Researcher: The target is a DUF4303 domain-containing protein from Burkholderia, possibly just one domain of it.

Target sequence: MNTQDLIEHIAQATAAVFSALKSEHPDEHFYAFALYTDSSAMSVLAAGNSEQALEDILKNADDRSPESDAYYRWASSEWAYEAFHGAEFKGVSKIVRESPDRSNFSKFKADVHAAMIAALRKVDAGGVFGTGADRENIIIFVTITDDDNAEQLENDSAKLLNSPAAYQRFLNRYDVTGS

Starting 65-residue minibinder: SFARAYRLYRSYEETGLTDDEATELFRRRFRFRSRRSPAAELSDEELDALLAFFKELYRRYRRRR

Folding the sequences together gives this model.
Amino acid sequence: MNTQDLIEHIAQATAAVFSALKSEHPDEHFYAFALYTDSSAMSVLAAGNSEQALEDILKNADDRSPESDAYYRWASSEWAYEAFHGAEFKGVSKIVRESPDRSNFSKFKADVHAAMIAALRKVDAGGVFGTGADRENIIIFVTITDDDNAEQLENDSAKLLNSPAAYQRFLNRYDVTGS
Amino acid sequence: SFARAYRLYRSYEETGLTDDEATELFRRRFRFRSRRSPAAELSDEELDALLAFFKELYRRYRRRR
């Protein structure tokens, strides 16, 4: 598989989707944006969430414990803008589905995850996620919808993609007992 | 909500998956997310019926907007 070509396709789709997210929801403050795939690597899609969308989710939740609030804040499957503008990923998803490299699937899957991370880095380098304080206020990461190891990928990708301070807050996202 | 479930299914189709492929990913994701509850015991047939119900419901309500 041509990894650079995959990175470029993901980056173009990612930039288009995040730009659409911001333009369609200009009054919202986005705190997270993620790329995700499934355990069979059949597609790549994006998800995002804002503080305003989170508040709406939380006010309708049955459980308002700190544990539940942290779950809704960080579980991309619960986010308001999961699978936003999925058609932008049509080319990416065709590439991964049709790749002959799928025959060595363990390596292929790792390569797809690496390409998703590299694409987010490329988009970030272009200023799409903002600069300065605006960039610090949004966490970007990679996840998987149906894999028990998703949290490890989330942590590893967030470490590579965000400032050390932002990463440390993300790493501790489920530690709601605080001292 | 049913609107979120249908939107997610549509996203898979929009990325070029066939209906069968999108349905399989919908089932897998649903089972993974619900595996901590008794609802995780739904059969493939029950999940397909649930998906079909969401497709029809969304189609009806979208026309009324």

What is the site like?

Modeller: It is largely acidic, with Asp38, Glu78, Glu82 and a loop running from Asp146 to Asp148, alongside nonpolar Met42 and Leu45. The binder's first two helices lie against it. All structures and binding changes here are computed, not measured.

Researcher: Mutated residues are always the binder's, and their partners the target's. The parent is the best design so far. Arg29 packs against Ser77 and Thr145 and forms a salt bridge with Glu82. Is Arg29Tyr positive, negative or null for affinity?

Modeller: Positive, the model predicts, and it is kept. Tyrosine packs against all three and hydrogen-bonds to Glu82 and the Ser77 backbone. A ring with a hydroxyl probably fills this spot while still satisfying its polar groups.

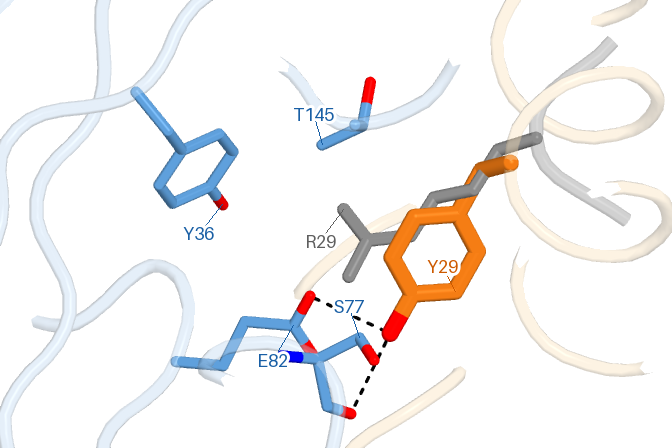
Arg29Tyr, with the old side chain gray, the new one orange, and target residues Ser77, Glu82 and Thr145 blue. These views use one predicted model apiece and draw its polar contacts as dashes; the discussion ignores those that don't recur across predictions.

Researcher: Phe32 rests on Asp146, Asp147 and Asp148. Would Phe32Arg mature affinity?

Modeller: No, it erodes predicted affinity. Arginine pairs with Asp148 and bonds to the Asp146 backbone, but packs only on Asp146, and binder Pro38 loses touch with target Tyr71. In this parent, the lost packing may outweigh the added charge.

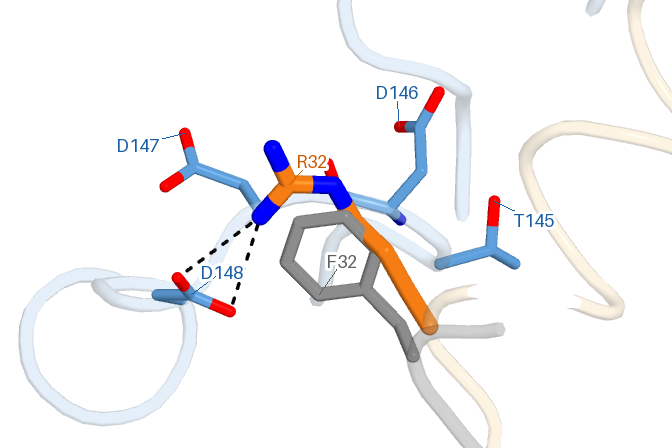
Phe32Arg beside target residues Thr145 to Asp148.

Researcher: Next come Arg7Asn, Gly16Asp, Phe32Tyr and Pro38Trp together. Arg7 bonds to the Ala80 and Glu82 backbone, Gly16 grazes Arg97, Phe32 covers the aspartate loop, and Pro38 sits against Tyr71 and Tyr72. Does the variant bind less or more avidly?

Modeller: Far less avidly, by prediction. Asp16 reaches Lys90 and Tyr32 bonds to the Asp147 backbone, but Asn7 and Trp38 hold nothing steadily. Those losses may be responsible, though no mutation is isolated.

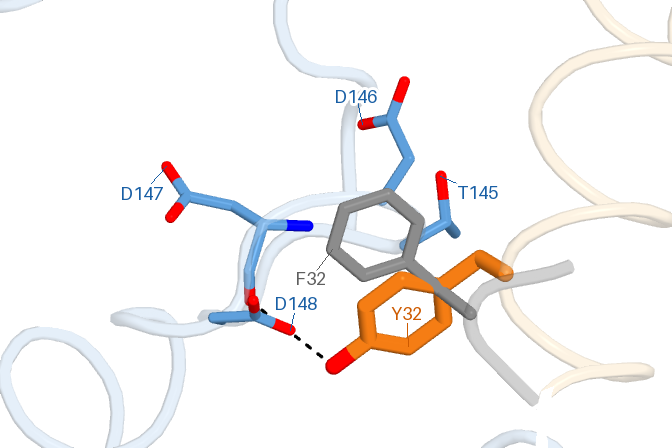
Phe32Tyr beside target residues Thr145 to Asp148.

Researcher: Glu14 only brushes Ala87 and Lys90. Is Glu14Leu beneficial, detrimental or neutral?

Modeller: Strongly detrimental in the model, which finds no reliable binding position. Such light contacts don't explain so large an effect.

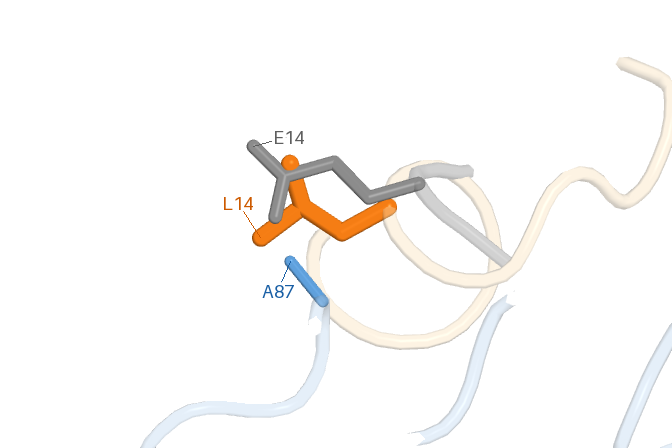
Glu14Leu near target Ala87.

Researcher: Arg4 forms salt bridges with Glu78 and Glu82, Tyr12 leans on Leu45, Glu21 on Met42, and Phe32 on the aspartate loop. Which way do Arg4Tyr, Tyr12Glu, Glu21Ile and Phe32Leu together push binding?

Modeller: Sharply downward, as computed, with no trustworthy pose. Removing a positive charge and adding a carboxylate beside a leucine could both hurt, but the blame can't be divided.

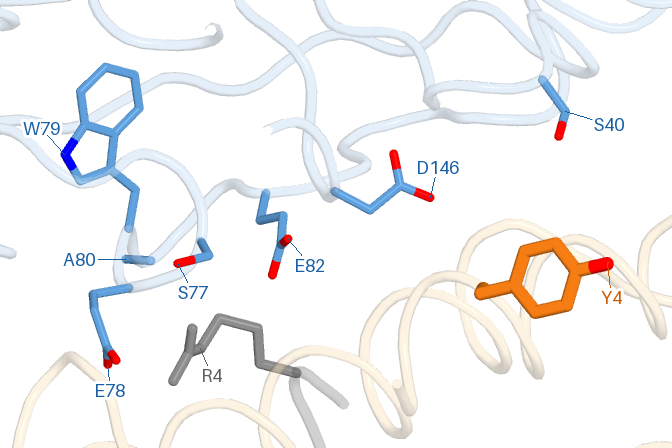
Arg4Tyr laid onto the parent's pose, near target Ser77, Glu78 and Glu82.

Researcher: Ser11 touches Leu45 and hydrogen-bonds to the Ala83 backbone. What happens with Ser11Phe?

Modeller: Predicted binding gets much weaker, and the binder has no convincing placement. The space probably can't take a large side chain.

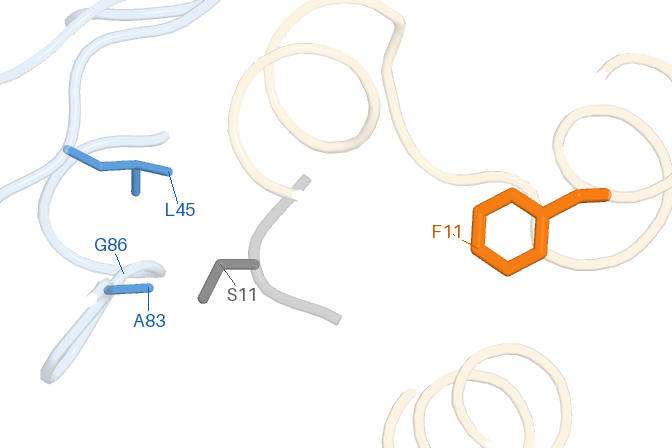
Ser11Phe laid onto the parent's pose, near target Leu45, Ala83 and Gly86.

Researcher: Besides its salt bridges, Arg4 bonds to the Ser77 backbone. Thr15 touches Ser93, and its backbone bonds to Arg97. How do you rate Arg4Lys with Thr15Leu?

Modeller: Positive, in the prediction, and both are carried forward. Lys4 keeps the Glu82 salt bridge and bonds to the backbone of Ser77, Glu78 and Trp79. Leu15 retains the Arg97 bond and packs against Ser43, Leu45, Phe89 and Ser93. A compact charged tip suits backbone carbonyls, and leucine suits a partly nonpolar patch, so either could help.

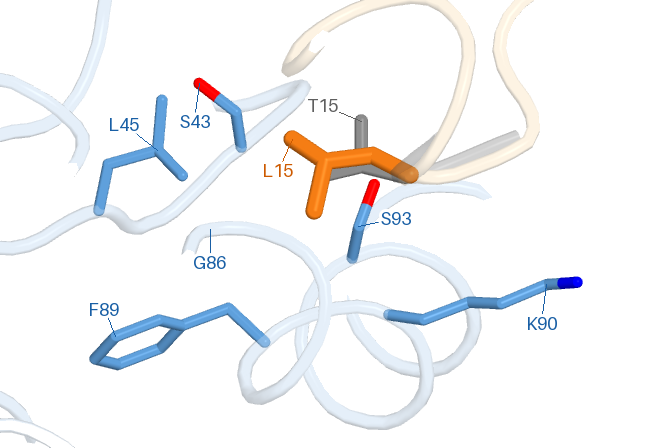
Thr15Leu among target Ser43, Leu45, Phe89 and Ser93.

Researcher: Lys4 holds that backbone stretch, Leu8 skims target Tyr36, Glu82 and Ala83, Arg33 pairs with Glu78, and Arg36 lies on Tyr71. Would Lys4Arg, Leu8Ile, Arg33Ile and Arg36Lys together mature affinity?

Modeller: No, modelled affinity falls steeply. Arg4 keeps only a salt bridge, with Glu78, while Ile8 packs on Glu82, Ile33 loses its charge pairing and Lys36 turns to Asp148. Binder Arg7 also releases the Ala80 backbone. The lost backbone bonds are one plausible cause.

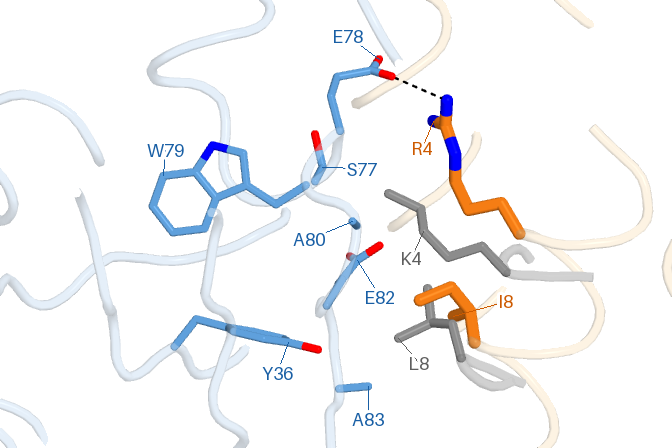
Lys4Arg and Leu8Ile near target residues Ser77 to Ala80, Glu82 and Ala83.

Researcher: Leu17 packs against Arg97, and Arg36 against Tyr71. With Leu17Tyr and Arg36Gln, is binding less or more avid?

Modeller: Much less avid, the model suggests, and no dependable pose emerges. Extra bulk at 17 or lost charge at 36 might be responsible.

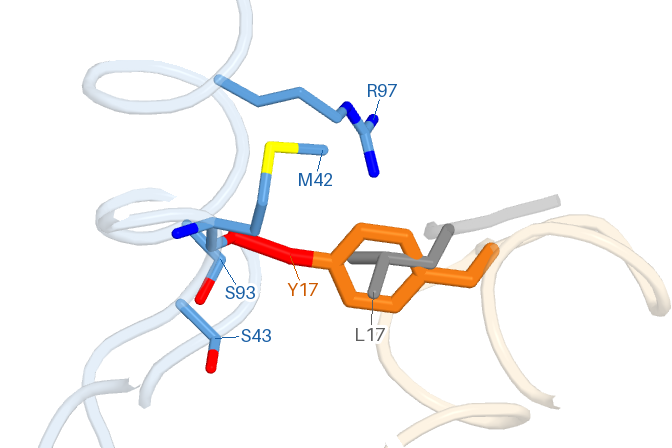
Leu17Tyr near target Met42, Ser43, Ser93 and Arg97.

Researcher: Arg33 touches Ser77 as well as pairing with Glu78. Which label fits Arg33Met: beneficial, detrimental or neutral?

Modeller: Detrimental, as predicted. Methionine hardly reaches either residue, and binder Lys4 and Arg7 each lose a backbone bond. It offers length without charge, which Glu78 seems to need.

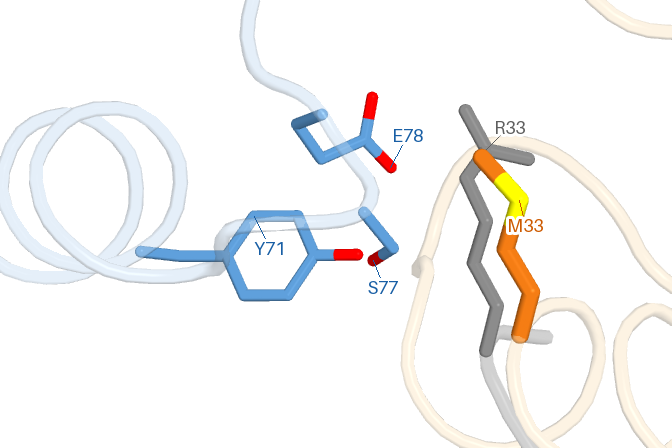
Arg33Met near target Tyr71, Ser77 and Glu78.

Researcher: Ser37, in the loop after the second helix, touches Tyr71. In which direction does Ser37Asn push binding?

Modeller: Upward, in the calculation, so it joins the parent. Asparagine keeps that contact and hydrogen-bonds to Tyr72 and Glu78, while binder Arg33 now packs on Glu78. The longer amide probably reaches partners that serine can't.

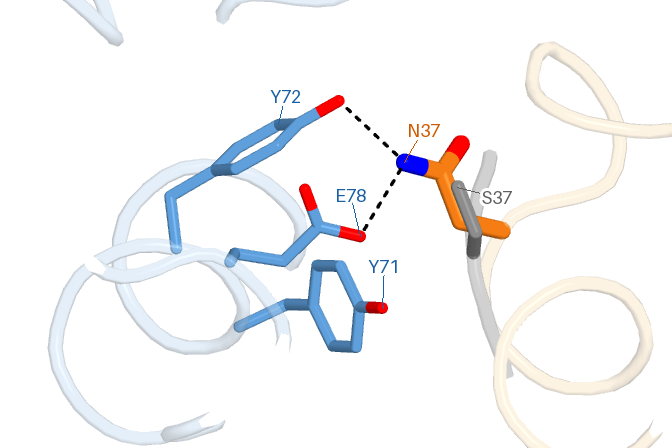
Ser37Asn with target Tyr71, Tyr72 and Glu78.

Researcher: Glu14 still just grazes Ala87 and Lys90. What does Glu14Leu do in this parent?

Modeller: Binding is predicted to weaken. Leucine packs on Ala83 and its backbone bonds to Ala87, but binder Arg28, Arg33 and Arg36 lose contacts with Asp146, Ser77 and Tyr174, respectively. Glutamate may help position the binder, perhaps through attraction to Lys90.

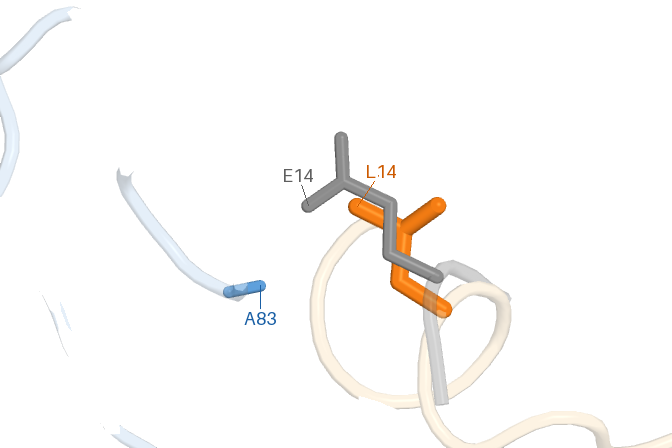
Glu14Leu near target Ala83, with the parent laid onto the new pose.

Researcher: Arg65 has no stable contact with the target. Is Arg65Gln positive, negative or null?

Modeller: Null, most likely: predicted binding is about the same, and the parent stays. Glutamine makes no lasting contact either, so the tip of the chain probably matters little.

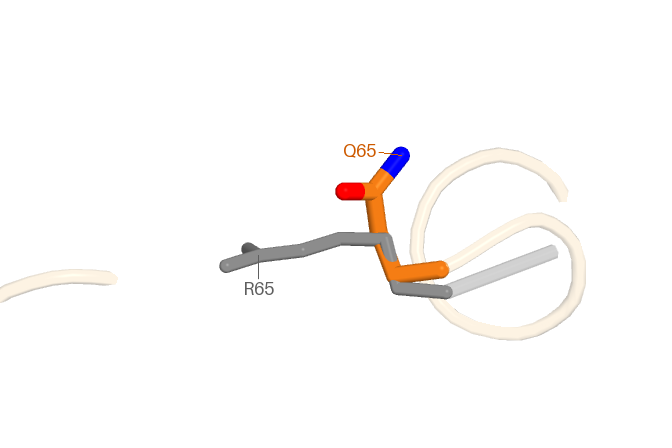
Arg65Gln, with no target residue close enough to draw.

Researcher: Lys4 binds Glu82 and the Ser77 and Trp79 backbone. Arg36 lies on Tyr71 and bonds to Tyr174. Would Lys4Ser with Arg36Met count as affinity maturation?

Modeller: No, computed affinity drops and the pose changes. Ser4 merely brushes Thr145, and Met36 has no steady partner. Losing either positive anchor could let the binder shift.

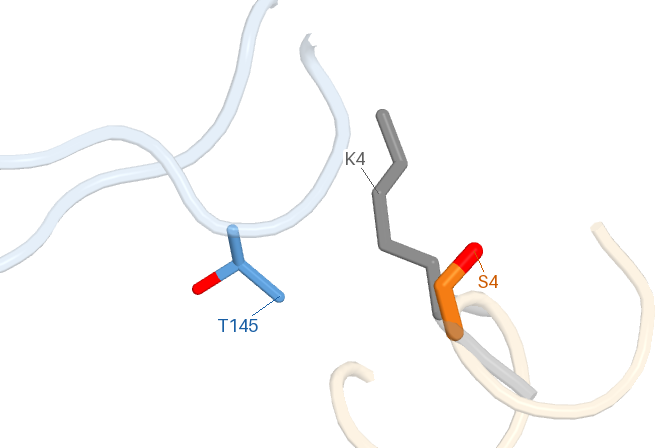
Lys4Ser near target Thr145, with the parent laid onto the new pose.

Researcher: Now Lys4Asp, Leu17Phe, Glu21Asp and Leu25Tyr. Lys4 pairs with Glu82, Leu17 touches Arg97, Glu21 touches Met42, and Leu25 touches Asp38 and Met42. Less or more avid?

Modeller: Far less, by prediction, with no credible pose. Aspartate should repel Glu82, and the aromatic rings may crowd their neighbours, but these effects aren't separated.

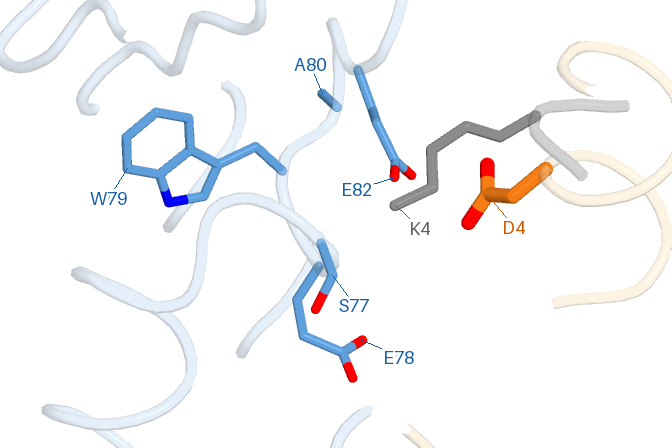
Lys4Asp near target Ser77, Glu78 and Glu82.

Researcher: Phe53, in the third helix, makes no steady target contact. Beneficial, detrimental or neutral for Phe53Arg?

Modeller: Detrimental, the model says. Arginine doesn't engage the target either, yet binder Arg33, Arg36 and Asn37 lose contacts with Glu78, Tyr174 and Tyr72, respectively. Phenylalanine may support the fold that presents them.

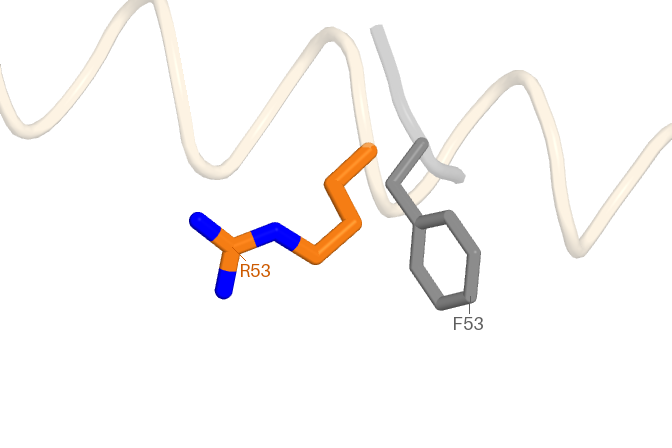
Phe53Arg, with the parent laid onto the new pose and no target residue nearby.

Researcher: Leu8 lightly touches target Tyr36, Leu45, Glu82 and Ala83. Thr18 and Thr23 have no steady partners, and Phe32 covers the aspartate loop. Where do Leu8Val, Thr18Ser, Thr23Ser and Phe32Arg together push binding?

Modeller: Upward, as modelled, and all four are kept. Val8 packs on Glu82, the serines make no steady contact, and binder Gly16 loses its bond to Arg97. Arg32 packs on Asp146 and Asp147, pairs with Asp148, and bonds to the Ile144 and Asp147 backbone. Phe32Arg alone fared worse earlier, so this fuller fit may depend on its surroundings, and no single mutation earns the credit.

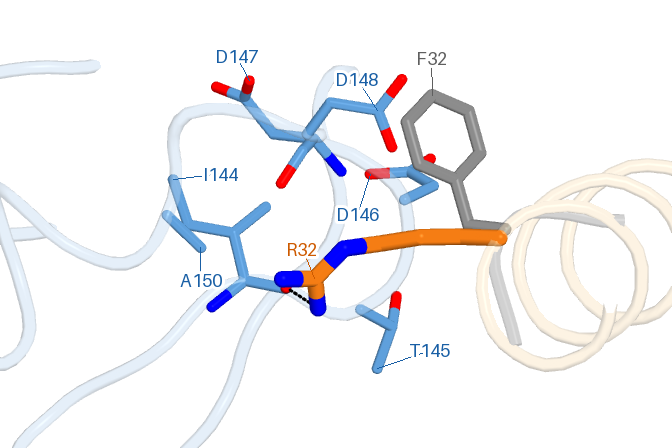
Phe32Arg beside target residues Ile144 to Asp148.

Researcher: Ser11 packs against Leu45. What happens if we go with Ser11Lys?

Modeller: Expected binding gets much weaker. Lysine lies against Ala83 instead, binder Arg7 loses its backbone bonds, and binder Val8 leaves Glu82. As with phenylalanine, the likely problem is size.

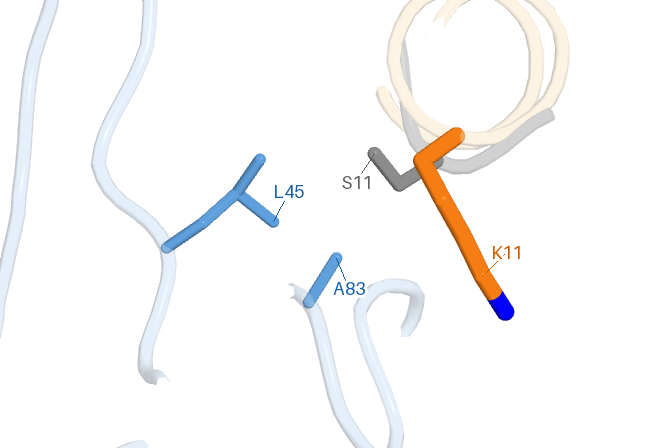
Ser11Lys near target Leu45 and Ala83.

Researcher: Which design is best overall?

Modeller: The one carrying Arg4Lys, Leu8Val, Thr15Leu, Thr18Ser, Thr23Ser, Arg29Tyr, Phe32Arg and Ser37Asn. It is predicted to bind far better than the start, with a confidently modelled interface.

Its sequence: SFAKAYRVYRSYEELGLSDDEASELFRRYFRRRSRRNPAAELSDEELDALLAFFKELYRRYRRRR

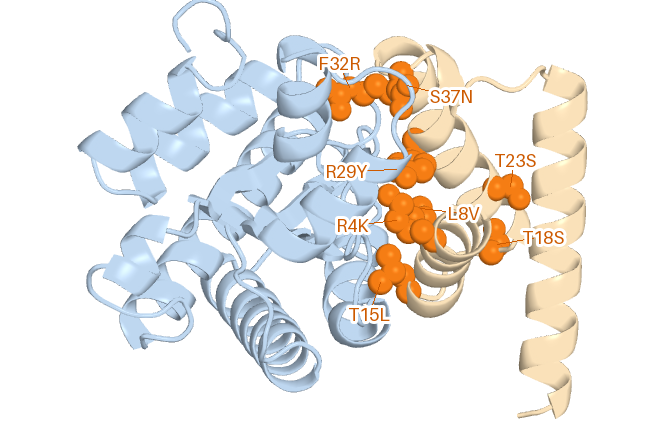
The final complex, with the target pale blue, the binder pale orange, and side chains that differ from the start as orange spheres.

Researcher: So what does this target want from a binder?

Modeller: The predictions favor positive side chains placed to meet its carboxylates and backbone carbonyls. Binder Lys4 and Arg7 hold the stretch from Ser77 to Glu82, Arg33 pairs with Glu78, and Arg28, Arg32 and Arg35 face the aspartate loop. Charge alone isn't enough: position 29 prefers tyrosine, which both packs and hydrogen-bonds, and arginine at 32 succeeds only alongside other changes.

They also favor an amide at 37 for Tyr72 and Glu78, with Arg36 against Tyr71. Binder Tyr12 and Leu15 cover target Leu45, though their individual contributions are untested. Keep position 11 small, and avoid stripping the charge from 33 or replacing Glu14 or Phe53 simply because they make little contact.